# Side-chain changes in a minibinder against a SocA-like Panacea domain protein

The target is an antitoxin SocA-like Panacea domain-containing protein from Fusobacteriales, and the sequence shown may be one domain of it. Its site is mostly helical and combines aromatic, aliphatic and charged side chains.

Target sequence: MYDVNKIADWFIWYNEYIRNFKDEDTDNISNMKLQKLLFYAQSAFLAIKGQPLFKNEILAWEHGPVIKEIYDKYKNKGNQGITEYNVDDIKDISKDDTNLLIDIYNLFAEYSAWGLRNLTHSETPWKSTKRNEVIKTDKMASTFKEKYLEA

Starting binder, 92 residues: MSELEELLERIIEKIKREAVGLGEYSEAAMMFLAALMAKMKQDLESGAATEEEVIAKVRKDLEILQERVKDESEEARKLAKELMDMFEEYVG

In silico complex, binder last:
Amino acid sequence: MYDVNKIADWFIWYNEYIRNFKDEDTDNISNMKLQKLLFYAQSAFLAIKGQPLFKNEILAWEHGPVIKEIYDKYKNKGNQGITEYNVDDIKDISKDDTNLLIDIYNLFAEYSAWGLRNLTHSETPWKSTKRNEVIKTDKMASTFKEKYLEA
Amino acid sequence: MSELEELLERIIEKIKREAVGLGEYSEAAMMFLAALMAKMKQDLESGAATEEEVIAKVRKDLEILQERVKDESEEARKLAKELMDMFEEYVG
């Protein structure tokens, strides 16, 4: 398990790498999009590795799944892109975990933030959770498995 | 620009040229090393790190890169070795 800030920094760094060297049409990651990428990363780790990626609870807010610590860190950005990261934070992510994070990025980062919001709204983990309550990890794992691993 | 800063720049540019096509993980690992080298170059330029501190960090980061690609393609392992060889030539 990692500090969630390490995973957030990894997504920000990886998006910058893609934008600068692979596809310059790639947008910067917004706070809303980062929340959704973290949600899907946690769901994938639960489904595939049987272990959480980070310890933080994920809340069912109006616009989708949210990790409060990361939301609070970036809430002053509004809808602006996040480009700052601490490269030293992401040194400790293992090869196997990095491979899965790359897969999650490739699957979900092409969606807009509103596209991901709509996607999460259509899926059981968010839909079955009362607003402002914790999304259950068993729902995250089972839905990810059914929709993205077995489809 | 110091000789160490020139070494870091040469490592970064070699990665940018040669990491393409190594596979997603290997390319990402190489580009991540380039980001580490860029930070260390900035720390040297600003005085936030000494040459001795940077040399120790570069050696460690190159050793980690070799470990990360040890099971990857021959081309990825060769590039990691070439980067280490460039560094070792500098330190003597």
């Amino acid at each position: 398990m990692y500090d969630v800030n390490k995973i957030a920094d990894w997504f920000i760094w990886y998006n910058e790498y893609i934008r600068n060297f692979k596809d310059e049409d790639t947008d910067n990651i917004s706070n809303m999009k980062l929340q959704k990428l973290l949600f899907y990363a946690q769901s994938a780790f639960l489904a595939i590795k049987g272990q959480p990626l980070f310890k933080n609870e994920i809340l069912a807010w109006e616009h989708g799944p949210v990790i409060k610590e990361i939301y609070d860190k970036y809430k002053n950005k509004g809808n602006q892109g996040i480009t700052e990261y601490n490269v030293d934070d992401i040194k400790d992510i293992s090869k196997d975990d990095t491979n899965l994070l790359i897969d999650i990025y490739n699957l979900f980062a092409e969606y807009s933030a509103w596209g991901l919001r709509n996607l999460t709204h259509s899926e059981t983990p968010w839909k079955s959770t009362k607003r402002n309550e914790v999304i259950k990890t068993d729902k995250m794992a089972s839905t990810f498995k059914e929709k993205y691993l077995e489809a | 620009m110091s000789e160490l800063e020139e070494l870091l720049e040469r490592i970064i540019e070699k990665i940018k040229r040669e990491a393409v096509g190594l596979g997603e993980y290997s390319e990402a690992a190489m580009m991540f090393l380039a980001a580490l080298m860029a930070k260390m170059k900035q720390d040297l330029e600003s005085g936030a790190a000494t040459e001795e501190e940077v040399i120790a960090k570069v050696r460690k980061d190159l050793e980690i890169l070799q470990e990360r690609v040890k099971d990857e393609s021959e081309e990825a392992r060769k590039l990691a070795k070439e980067l280490m060889d460039m560094f070792e030539e500098y330190v003597g």

The binder's second helix supplies most of the interface, facing target aromatics W13, Y17 and F21 and the stretch from target V87 to N106. All structures and binding effects described here are computational predictions, not laboratory measurements. Each round is compared with the reference, the best design so far.

## Round 1: F32V

F32V is predicted to stabilize the complex. On binder helix 2, F32 rests against target W13, V87, I90 and K91. Valine keeps all of these except V87, while binder K39 loses its salt bridge to target D88. The contacts alone do not explain the gain, though an aliphatic group may fit here more easily than a bulky ring. This variant becomes the reference.

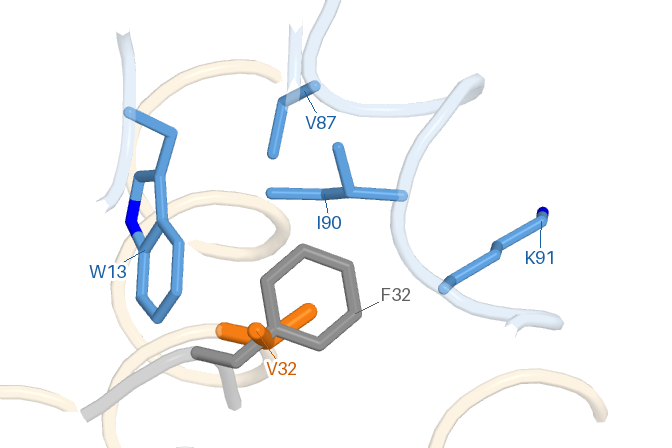
F32V, with the old side chain in gray, the new one in orange, and target W13, V87, I90 and K91 in blue. The close-ups each come from a single predicted structure, whose polar contacts are dashed; the description keeps to bonds found in a majority of the models.

## Round 2: E24V and L36F

Together, E24V and L36F are predicted to destabilize the complex greatly. In the reference, binder E24 touches target I102 and hydrogen-bonds to target N106, while binder L36 lies against target V87 and K91. The variant cannot be placed reliably, so its contacts are unknown. Valine cannot make that hydrogen bond and phenylalanine may crowd its neighbours, but neither change is isolated. The reference stands.

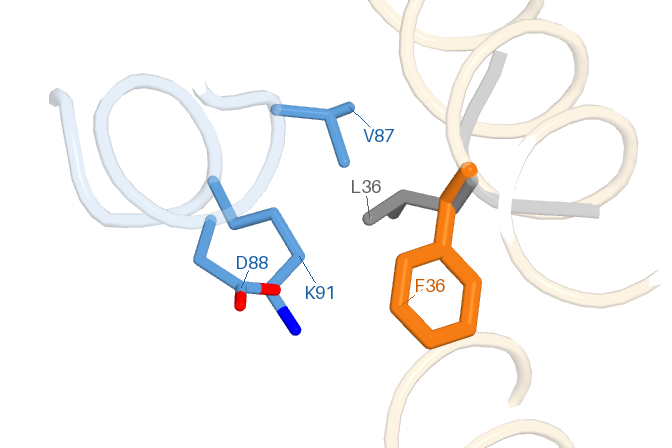
L36F beside target V87, D88 and K91.

## Round 3: Y25K and L36N

The pair Y25K and L36N is predicted to destabilize the complex severely. Binder Y25, early in helix 2, lies along target K95 and T98, and binder L36 covers target V87 and K91. No dependable arrangement emerges for the variant. Both changes plausibly remove useful nonpolar surface, and neither is kept.

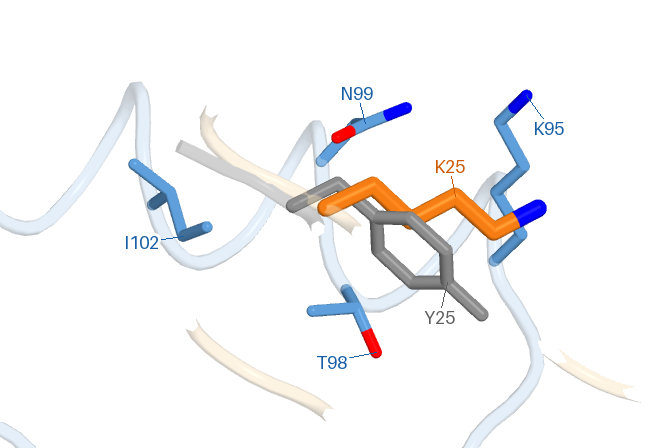
Y25K overlaid on the reference pose, with target K95, T98, N99 and I102.

## Round 4: V32L and A34L

Combining V32L with A34L is predicted to stabilize the complex. Binder L32 meets the same target residues as valine, W13, I90 and K91, and may fill the space between them better. Position 34, also on helix 2, makes no consistent target contact before or after. Elsewhere, binder Y25 gains packing with target N99, and binder E27 with target K22. The credit cannot be divided, and both changes carry forward.

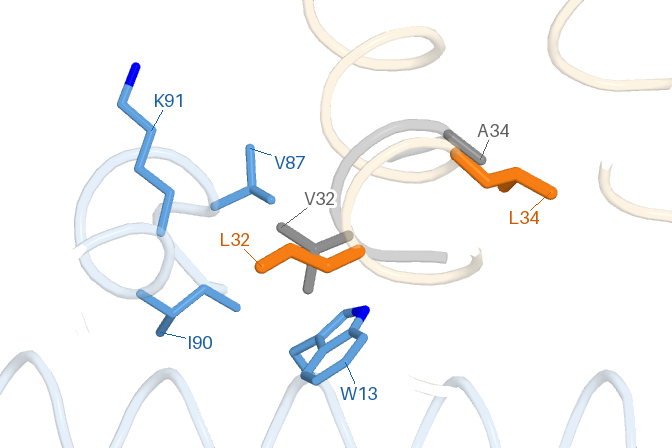
V32L and A34L, shown with target W13, V87, I90 and K91.

## Round 5: Y25L and L32Y

A large destabilization of the complex is predicted for Y25L with L32Y. The reference sets Y25 against target K95, T98 and N99, and L32 against target W13, I90 and K91, but the variant's placement is uncertain. Losing a ring at 25 or fitting one in at 32 could be responsible. Both changes are dropped.

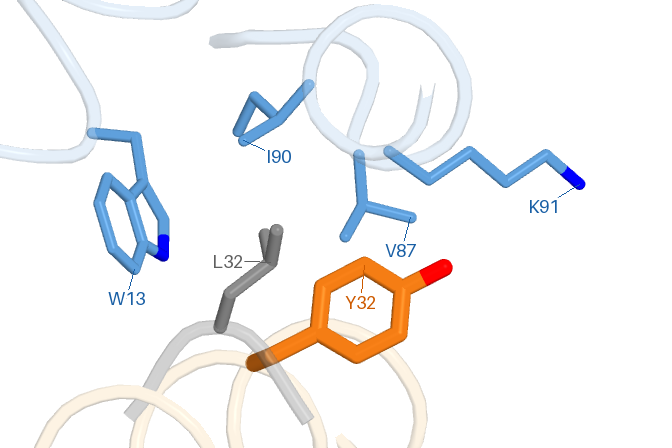
L32Y among target W13, V87, I90 and K91.

## Round 6: K16F and Y25V

K16F and Y25V are predicted to destabilize the complex sharply. Binder K16, on helix 1, leans on target F21 in the reference. The variant has no trustworthy bound structure, so we can only suspect that valine is too short to replace tyrosine along target K95, T98 and N99. K16F may also contribute, and the reference is unchanged.

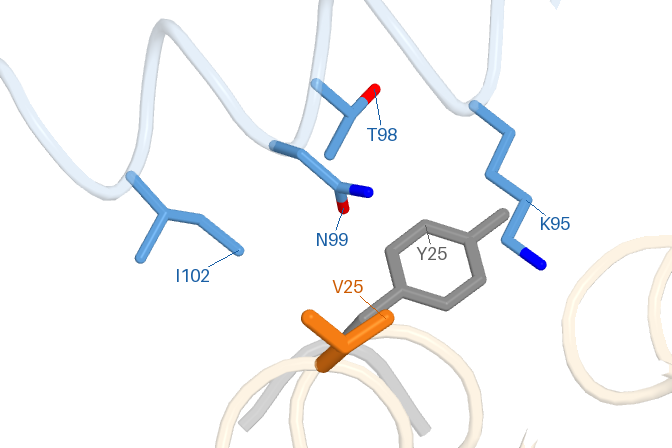
Y25V near target K95, T98, N99 and I102.

## Round 7: M31F and R68A

M31F together with R68A is predicted to stabilize the complex greatly. On helix 2, M31 touches only target Y17, whereas F31 reaches target F21 as well, which suggests favourable aromatic packing. On helix 3, R68 gives up its hydrogen bonds to the backbone of target K91 and I93, leaving an alanine that just grazes target K95. The new ring is a plausible cause, but is not tested alone. Both changes enter the reference.

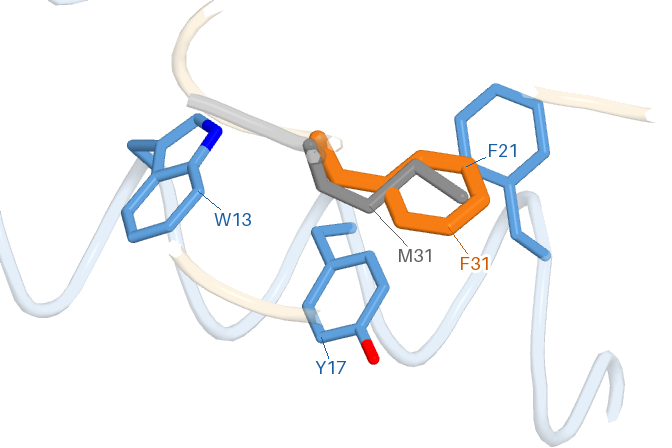
M31F with target W13, Y17 and F21.

## Round 8: E27F and D71A

With E27F and D71A, the complex is predicted to be strongly destabilized. Binder E27, on helix 2, hydrogen-bonds to target Y17 and forms a salt bridge with target K22. Phenylalanine touches both but supplies neither polar interaction, a likely source of the loss. D71A removes a marginal contact between a binder loop and target K95, and a contact that binder L34 now makes with target F21 also disappears. Neither change is retained.

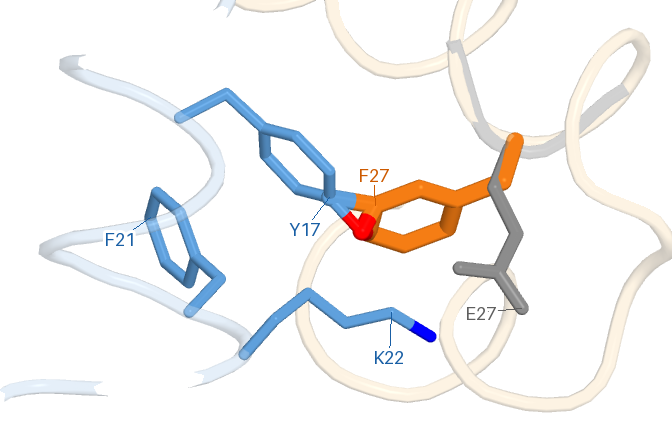
E27F facing target Y17, F21 and K22.

## Round 9: M40R

M40R is predicted to leave the stability of the complex about the same. M40, on binder helix 2, has no lasting target contact. Arginine forms a salt bridge with target D88 but also approaches target K91, so attraction and repulsion may cancel. The reference keeps methionine.

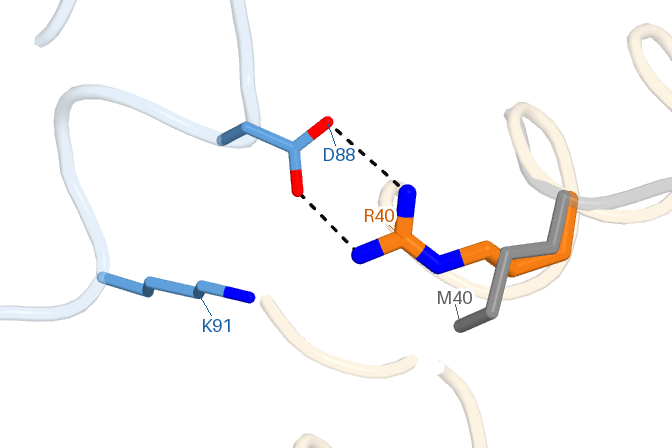
M40R near target D88 and K91.

## Round 10: E24Q and E27R

Pairing E24Q with E27R is predicted to destabilize the complex severely. Binder Q24 retains the contacts with target I102 and N106 and removes a negative charge near target D103. Binder R27 still hydrogen-bonds to target Y17, but puts a positive charge beside target K22 in place of the salt bridge. That reversal is the likelier cause. The reference stays.

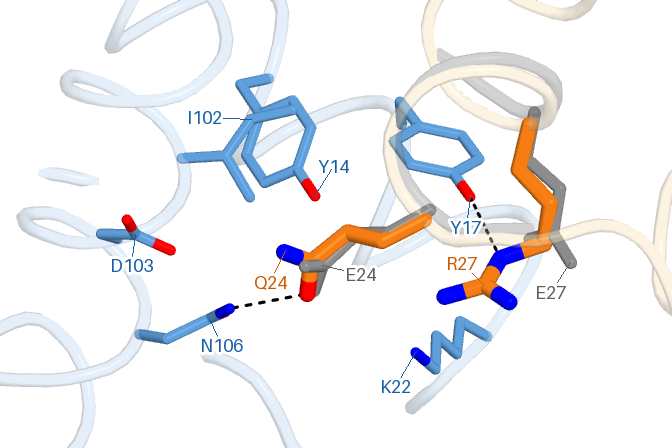
E24Q and E27R with target Y14, Y17, K22, I102, D103 and N106.

## Round 11: L32V and K39R

L32V plus K39R is predicted to destabilize the complex greatly. Binder V32 still touches target W13, I90 and K91, and R39, farther along helix 2, touches target V87 as lysine does. Binder Y25 loses target N99, while binder E27 gains packing on target Y17. Poorer filling by valine would agree with round 4, but these modest shifts do not explain so large an effect. Both changes are discarded.

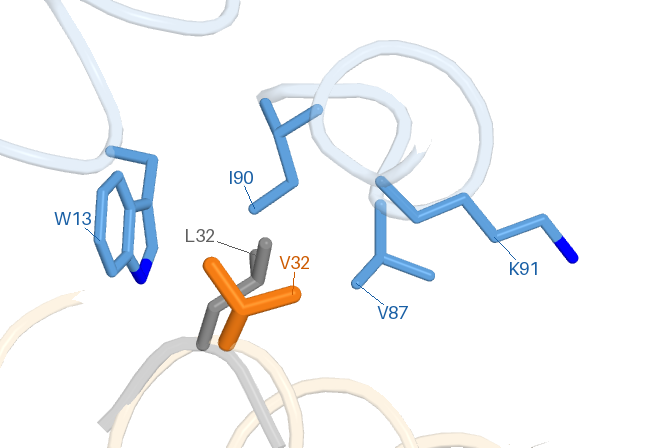
L32V against target W13, V87, I90 and K91.

## Round 12: Y25D and L32I

For Y25D with L32I, the prediction is a strongly destabilized complex. The variant has no reliable placement. Aspartate lacks the broad surface that binder Y25 offers target K95, T98 and N99, and isoleucine's branching may suit the space by target W13 less well than leucine's. Either could matter, and the reference holds.

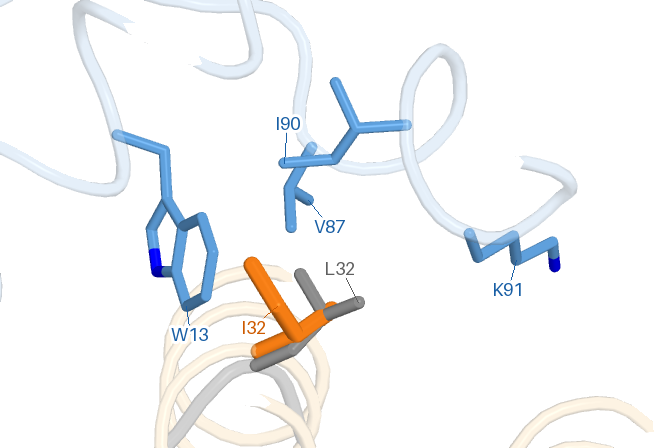
L32I superimposed on the reference pose, with target W13, V87, I90 and K91.

## Round 13: A35S and K60E

A35S and K60E are together predicted to stabilize the complex. On helix 2, A35 only brushes target W13, Y85 and V87, whereas serine's small hydroxyl hydrogen-bonds to target W13. On helix 3, K60 has no regular partner, while E60 just reaches target K91. The hydrogen bond and the more complementary charge may each help. Both changes are kept.

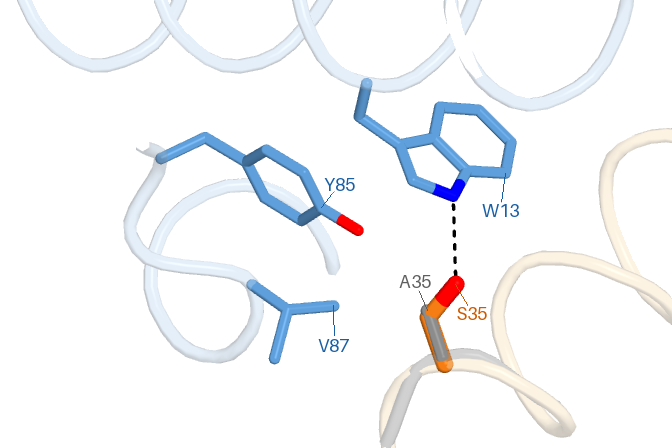
A35S beside target W13, Y85 and V87.

## Round 14: A28L and L36D

Introducing A28L and L36D is predicted to destabilize the complex. On helix 2, A28 skims target W13, Y14 and I102, while leucine presses against target W13, Y14 and Y17. Binder D36 gains a salt bridge to target K91 but sits near negatively charged target D88. Among other shifts, binder E24 trades its hydrogen bond to target N106 for one to target Y14, and binder K16 leaves target F21. Crowding or repulsion may outweigh the added contacts, and the reference remains.

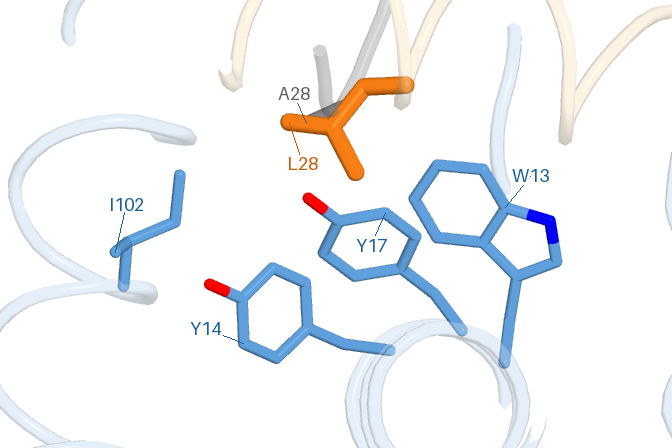
A28L with target W13, Y14, Y17 and I102.

## Round 15: A28S and E60S

Essentially unchanged stability is predicted for A28S with E60S. Like alanine, binder S28 makes only glancing contacts, now including target Y17 and T98. Binder S60 loses the faint contact with target K91, which binder I64 now touches. Binder K57 and D61 come near like charges, target K91 and D88 respectively. Glutamate at 60 seems dispensable, unless the effects offset each other. Neither change is adopted.

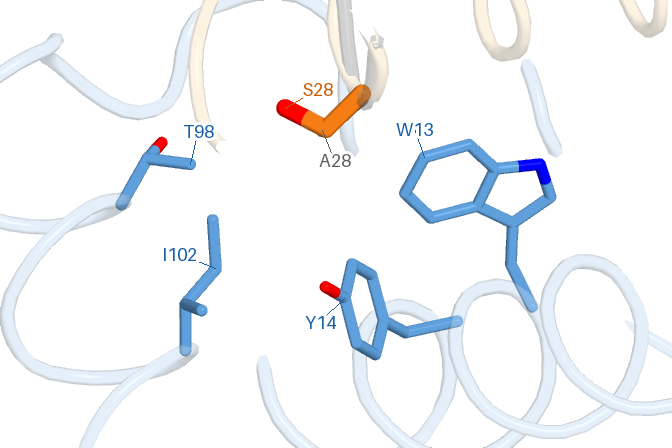
A28S near target W13, Y14, T98 and I102.

## The final design

The best design overall comes from round 13. Relative to the start it carries M31F, F32L, A34L, A35S, K60E and R68A, which together are predicted to stabilize the complex greatly.

Final sequence: MSELEELLERIIEKIKREAVGLGEYSEAAMFLLLSLMAKMKQDLESGAATEEEVIAKVREDLEILQEAVKDESEEARKLAKELMDMFEEYVG

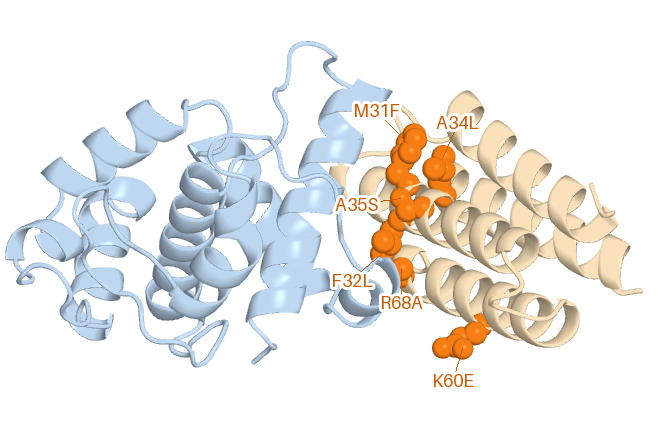
The whole final complex, with the target in pale blue, the binder in pale orange, and side chains that differ from the start as orange spheres.

## What this target wants from a binder

The predictions favour a helix with a nonpolar centre: an aromatic F31 against target Y17 and F21, an aliphatic L32 among target W13, I90 and K91, and L36 over target V87 and K91. Around it, they favour Y25 along target K95, T98 and N99, an acidic E27 for target Y17 and K22, and hydrogen-bonding side chains at 24 and 35 for target N106 and W13. Position 28 appears best kept small.

They argue against replacing binder Y25, removing the negative charge at 27, or placing a large ring at 32. Aromatic or polar replacements for binder L36 also appear only in variants that fare worse. Most of these preferences are inferred from paired changes, so the role of any single residue remains tentative.